Client: Which surface does the binder cover? The target is the large ribosomal subunit protein uL1 from Planctomycetota, or possibly one domain of it.

Target: MKVRRSKRYKASAKEWSQAPLKLADAVKKLKTYTPTKFDQSIDCVVQLGIDTKQADQLIRGAVSLPHGIGKSKKVVAFCEDSDVEGAKKAGAIEAGNDELIQKIMGGWLDFDVAVASPKVMGKAGKLGKVLGPQGKMPSPKNGTVTADVITAVREFAAGKTDFKNDTGGNVHTIVGRYSFEESKLVENIQSFMNVIRRMRPVSAKGTYIKKVAISATMSPSVIVDVSEFNL

Starting minibinder: MEELYRKLRELRRDFRELLREAPGLGDEELDRRFMALYNRMYRLEEEIERADATDDEMDRAGGLFYRAAEVYLKLQAYIENR

Consultant: It covers a helical stretch of the target from Pro118 to Val130, and the loop residues from Met137 to Thr146. Lysines there flank a patch of prolines, methionines and glycines, which the binder meets mainly with its second and third helices. The structures and binding effects, however plausible, are predictions and not measurements. Each trial makes substitutions in the reference, the best design so far, and is compared with it.

Client: What happens with R43M, R50Q and G62A?

Consultant: The trial is computed to be neutral, so the reference stays. On the binder's second helix, Met43 gives up the arginine's contact with target Ala55, and position 50 has no steady partner either way. On the third, Ala62 only grazes target Met121, Gly122 and Gly125, as glycine did.

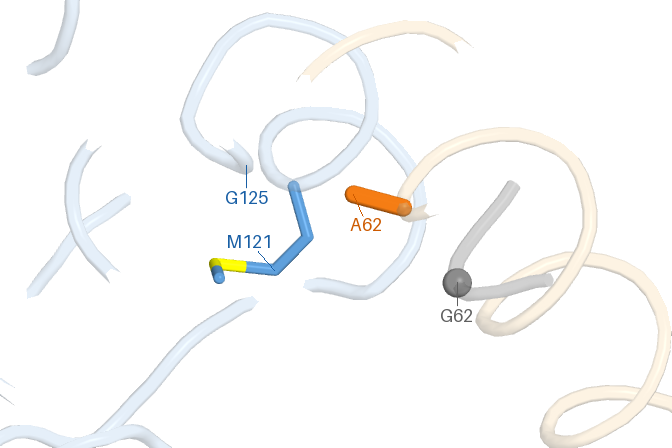
G62A beside target Met121 and Gly125, with the old side chain gray, the new one orange and target residues blue. Dashes in these pictures mark polar contacts in a single prediction; the discussion ignores those that don't recur across predictions.

Client: And E46R with E70R?

Consultant: That variant is expected to be a far weaker binder and is dropped. Binder Glu46 had no steady contact, while Glu70 lay against target Pro118. The variant cannot be placed reliably, so its contacts are unknown. Turning both acids positive may be costly opposite a lysine-rich surface.

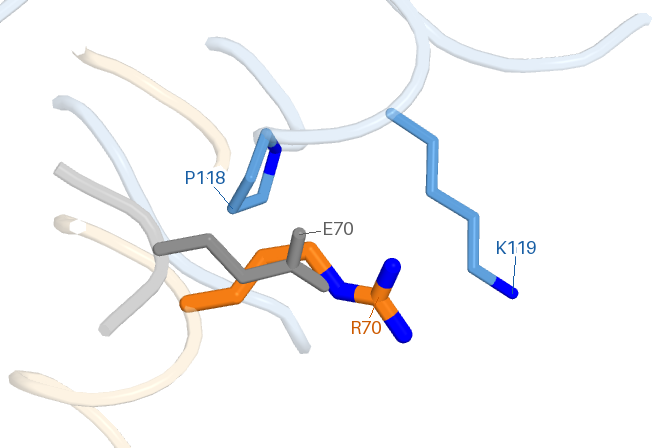
E70R with target Pro118 and Lys119.

Client: What about T54H and Y66F?

Consultant: The pair is computed to be unfavorable and is not kept. Binder Phe66 retains the tyrosine's packing against target Pro118, Met121, Met137 and Val145, but has no hydroxyl to hydrogen-bond to the Pro138 backbone. That loss is the likelier cause, since His54, in a binder loop, just brushes target Lys129 as threonine did.

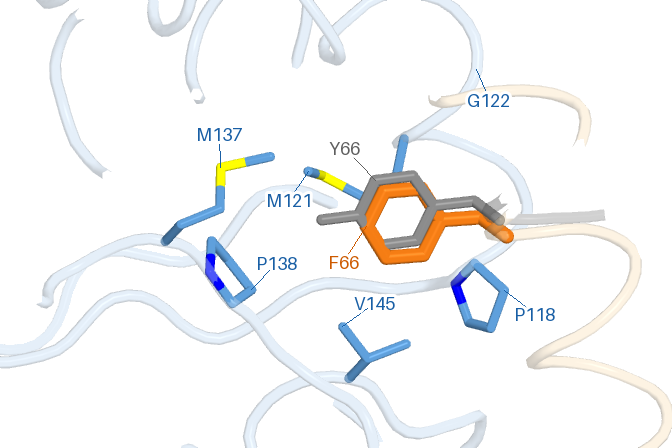
Y66F among target Pro118, Met121, Met137, Pro138 and Val145.

Client: How do T54W, Y66L and Y72I fare?

Consultant: They are computed to be strongly unfavorable, with no dependable placement, and the reference stands. The binder loses the Tyr66 ring and hydroxyl, along with the Tyr72 ring that rested on target Pro140. Smaller aliphatic side chains may cover these surfaces poorly, though the bulky Trp54 could also contribute.

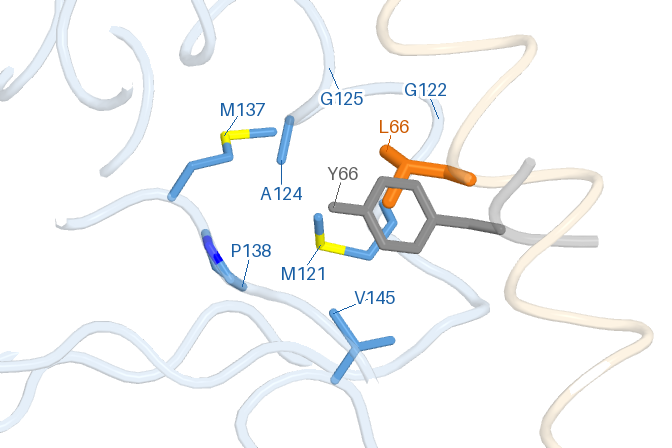
Y66L near target Met121, Met137, Pro138 and Val145.

Client: What do Y42D and D55W do?

Consultant: They give what is expected to be a stronger binder, which becomes the reference. Binder Asp42 loses the tyrosine's contact with target Leu58, but stays against Lys141 and forms a salt bridge with it. At the start of the third helix, Trp55 trades the aspartate's salt bridge to target Lys129 for packing on Met105, Lys129 and Val130. Covering that nonpolar surface plausibly helps, although either substitution could be responsible. The gain comes despite binder Asp59 losing its salt bridge to target Lys126, and binder Tyr66 its packing on Pro118.

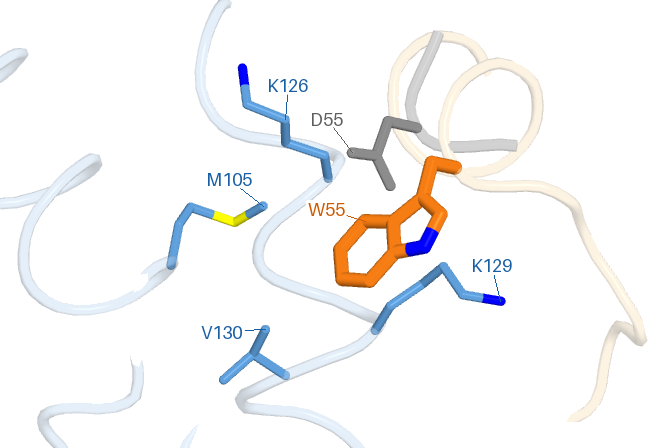
D55W with target Met105, Lys126, Lys129 and Val130.

Client: Suppose we add D59Q, G63S and A69V.

Consultant: The combination is computed to be favorable, and all of it carries forward. Binder Gln59 keeps the aspartate's hydrogen bonds to the target backbone at Gly125 and Lys126, and its longer amide side chain also reaches Gly122. Ser63 makes only glancing contact with that glycine. Val69 packs against target Pro140 and Val145, where alanine hardly reached the proline. Better hydrogen bonding or fuller packing could explain the result.

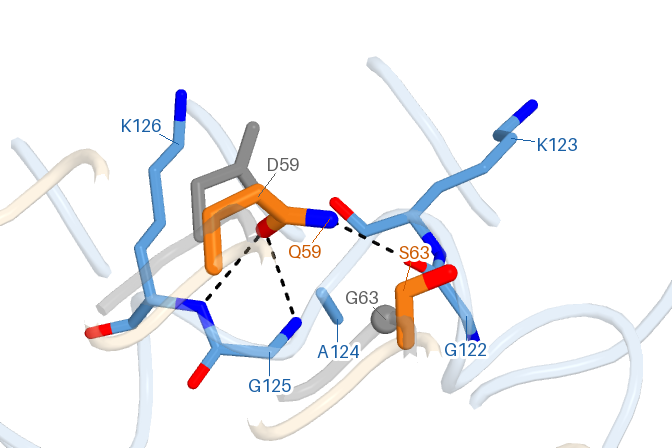
D59Q and G63S along target Gly122 to Lys126.

Client: What about Y38W with V69I?

Consultant: A weaker binder is expected, so neither is retained. Binder Trp38 leans on target Lys141, which tyrosine only skimmed, and Ile69 meets the same Pro140 and Val145 as valine. Binder Glu70 loses contact with target Lys119. The extra bulk may fit awkwardly, but the contacts offer no clear explanation.

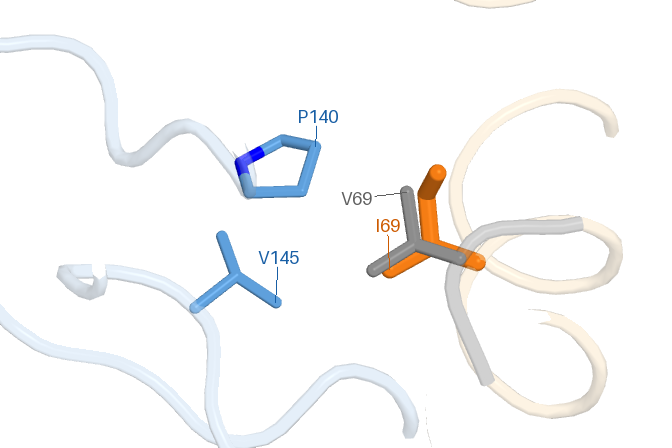
V69I beside target Pro140 and Val145.

Client: And D42N with G62Y?

Consultant: These are computed to be favorable and form the new reference. Binder Asn42 still touches target Lys141, without the salt bridge. Where glycine scarcely met the target, Tyr62 lies across Gly125, Gly128 and Met137. Glycines leave a helix's backbone exposed, offering a flat bed for a ring, so this is the likely source of the gain, though it is not isolated. Binder Met58 also trades contact with target Lys126 for Gly128.

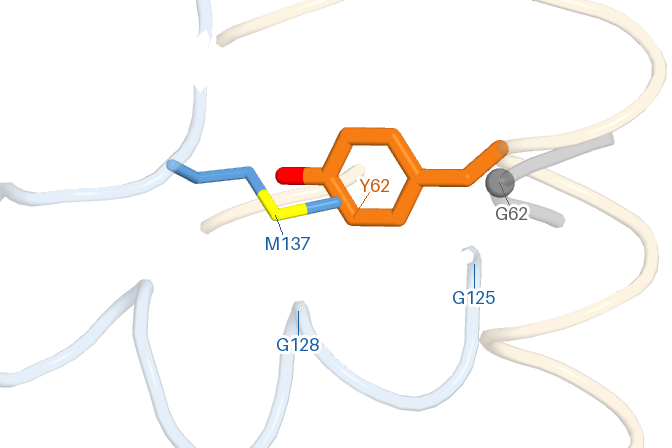
G62Y with target Gly125, Gly128 and Met137.

Client: How does E45R with E70S turn out?

Consultant: It is expected to be a much weaker binder and is discarded. Binder Glu45 accepted a hydrogen bond from target Ser139, and Glu70 touched Pro118. No trustworthy arrangement emerges for the variant. Arginine cannot play the same acceptor role and may be repelled by nearby target Lys141, but losing Glu70 could matter too.

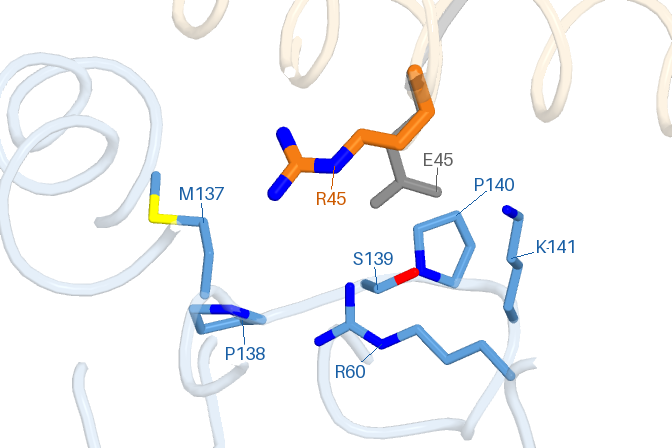
E45R laid onto the reference's pose, near target Arg60, Ser139 and Lys141.

Client: What if Q59D and S63G restore those starting residues?

Consultant: The computed effect is negligible, and the reference keeps Gln59 and Ser63. Binder Asp59 loses the hydrogen bond to target Gly122 but holds those to Gly125 and Lys126, while position 63 remains marginal. This hints that Val69 mattered most when it arrived with them, though Tyr62 has since changed the setting.

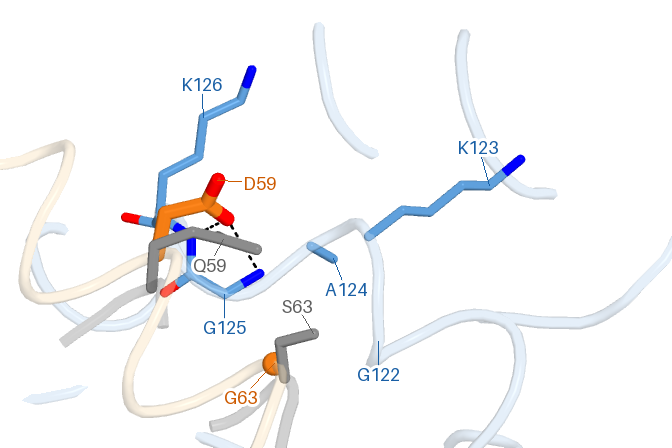
Q59D and S63G along target Gly122 to Lys126.

Client: What about N42K with S63G?

Consultant: The variant is expected to bind about equally well, leaving the reference in place. Binder Lys42 rests against target Lys141 as asparagine did, and Gly63 still only brushes target Gly122. Since even a like charge is tolerated, position 42 seems undemanding.

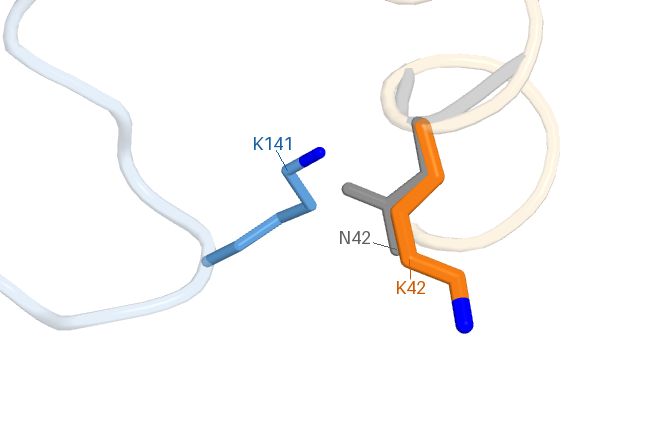
N42K beside target Lys141, with the old binder laid onto the new pose.

Client: And R50H, D56K and Y66E?

Consultant: Together they are computed to be highly unfavorable and are set aside. Binder Arg50 had no lasting contact, but Asp56 formed a salt bridge with target Lys126, which a lysine cannot do. Glu66 puts a charge where the ring occupied a largely nonpolar patch. Either could be damaging, and the modelled complex is too uncertain to show new contacts.

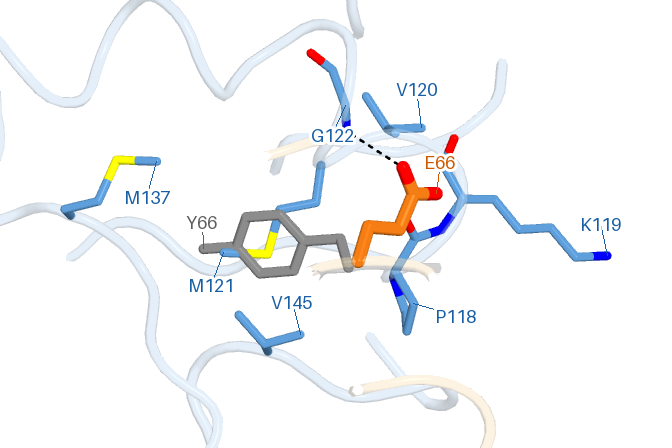
Y66E near target Pro118, Met121, Met137 and Val145.

Client: What comes of V69P and L73I?

Consultant: A far weaker binder is expected, and the reference is unchanged. Binder Pro69 only skims target Pro140 and Val145, where valine packed, and Ile73 keeps target Thr146 but loses Pro118. Proline also lacks the backbone hydrogen that a helix needs, so distortion of the third helix may compound the thinner packing.

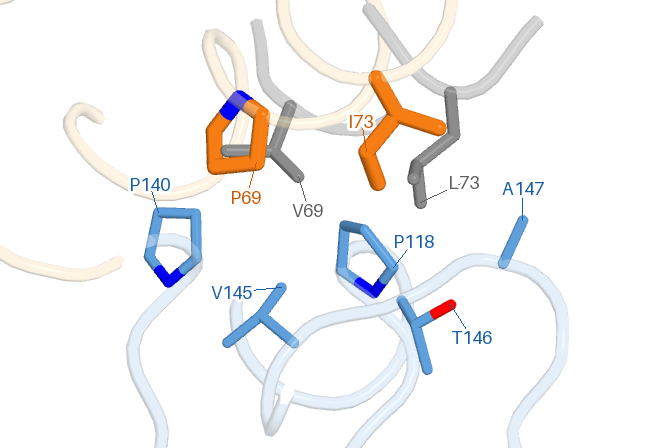
L73I and V69P with target Pro118, Pro140, Val145 and Thr146.

Client: How about going back with W55D and Y62G?

Consultant: That reversal is computed to be unfavorable, so both aromatics stay. Binder Asp55 regains the salt bridge to target Lys129 but gives up packing on Met105, Lys126, Lys129 and Val130. Gly62 leaves target Gly128 and Met137, and binder Met58 and Gln59 lose packing too. The rings appear to be worth more than the salt bridge, though their separate shares are unknown.

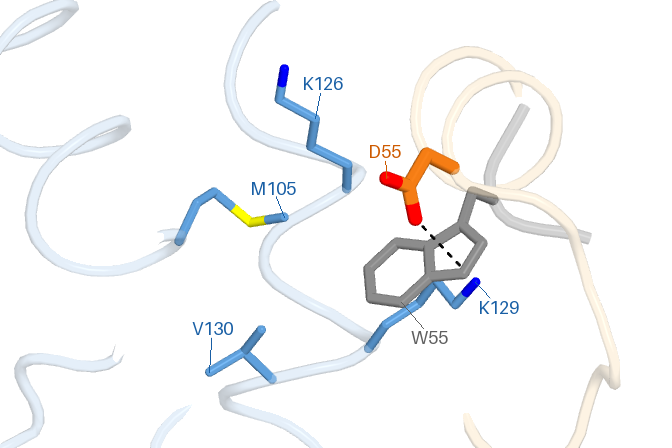
W55D with target Met105, Lys126, Lys129 and Val130.

Client: What do Y62F and Y66R give?

Consultant: The result is expected to be a much weaker binder, with no reliable docking, and is not adopted. Binder Phe62 keeps the kind of ring that lay on the target's glycines, whereas Arg66 brings a flexible, charged chain to the patch around target Met121 and Val145. The arginine is the more plausible cause, but Phe62 is untested alone.

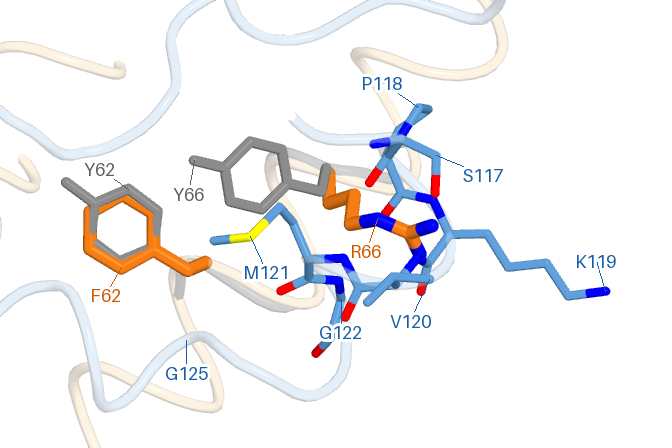
Y66R and Y62F laid onto the reference's pose, near target Pro118, Met121, Gly122 and Gly125.

Client: And E45R paired with Q59L?

Consultant: This is computed to be very unfavorable, so the reference holds. The variant's position on the target is unresolved, but binder Leu59 has no polar side chain to bond with the target backbone, and Arg45 again replaces the partner of target Ser139. Large losses in both E45R trials cast suspicion on that arginine, although each includes another substitution.

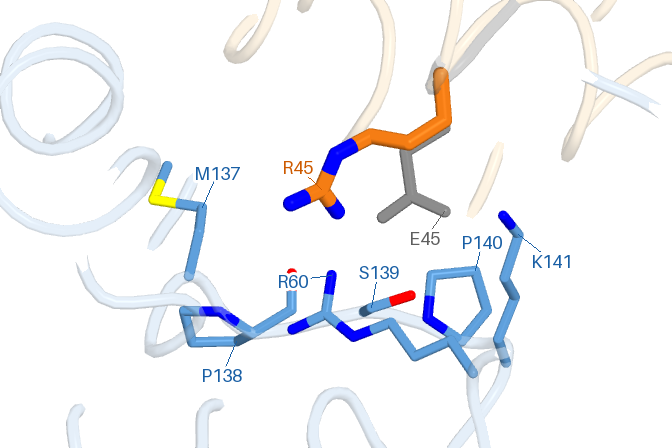
E45R on the reference's pose, with target Arg60 and the loop from Met137 to Lys141.

Client: What about Y38E and E49Q?

Consultant: They are computed to make little difference and are not carried forward. Binder Glu38 loses the tyrosine's faint touch on target Lys141, and position 49 has no steady contact before or after. Binder Arg43 picks up target Ala55 without evident benefit.

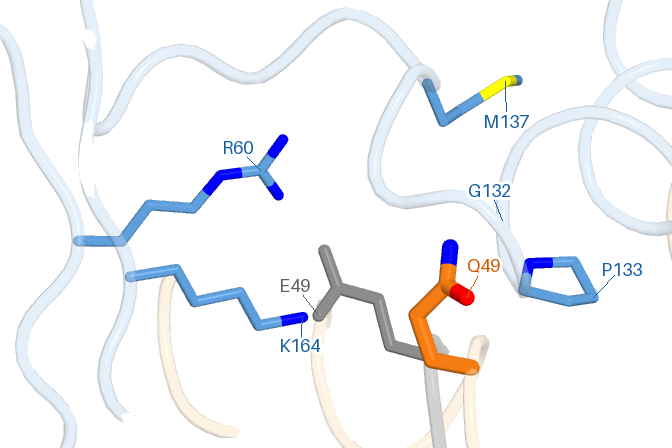
E49Q with target Arg60, Pro133, Met137 and Lys164.

Client: Which design is best overall?

Consultant: The reference carrying Y42N, D55W, D59Q, G62Y, G63S and A69V. It is expected to be a far stronger binder than the start, and its interface is predicted with confidence.

Final design: MEELYRKLRELRRDFRELLREAPGLGDEELDRRFMALYNRMNRLEEEIERADATWDEMQRAYSLFYRAVEVYLKLQAYIENR

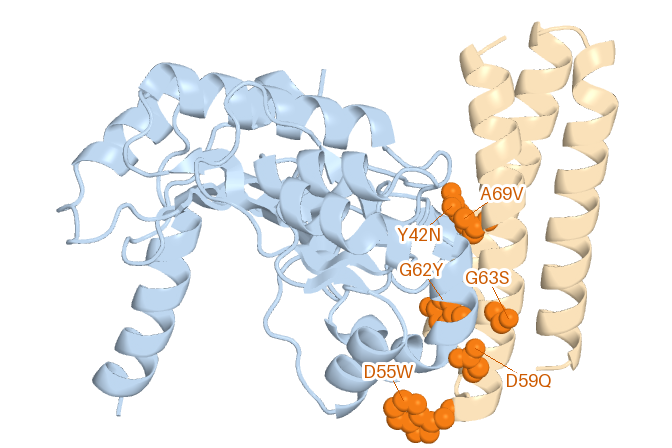
The whole final complex, with the target pale blue, the binder pale orange and side chains that differ from the start as orange spheres.

Client: So what does this target want from a binder?

Consultant: The predictions favor broad nonpolar coverage from the third helix. That means binder Trp55 over target Met105 and Val130, Tyr62 on Gly125 and Gly128, and Tyr66 packing around Met121 and Met137 while hydrogen-bonding to the Pro138 backbone. Compact Val69 fits against target Pro140 and Val145, binder Phe65 and Tyr72 also cover Pro140, and Leu73 meets Pro118 and Thr146.

Among polar binder residues, they favor keeping Glu45 for target Ser139, glutamine or aspartate at 59 for the target backbone, and the acids at 46, 56 and 70. In the final model, binder Glu46 pairs with target Lys141 and Asp56 with Lys126. Binder positions 42, 49 and 63 look more tolerant.

Since substitutions always came in groups, the cautions are inferences: avoid replacing Tyr66, turning those acids positive, putting proline in the third helix, or adding bulk at 38 and 69 together.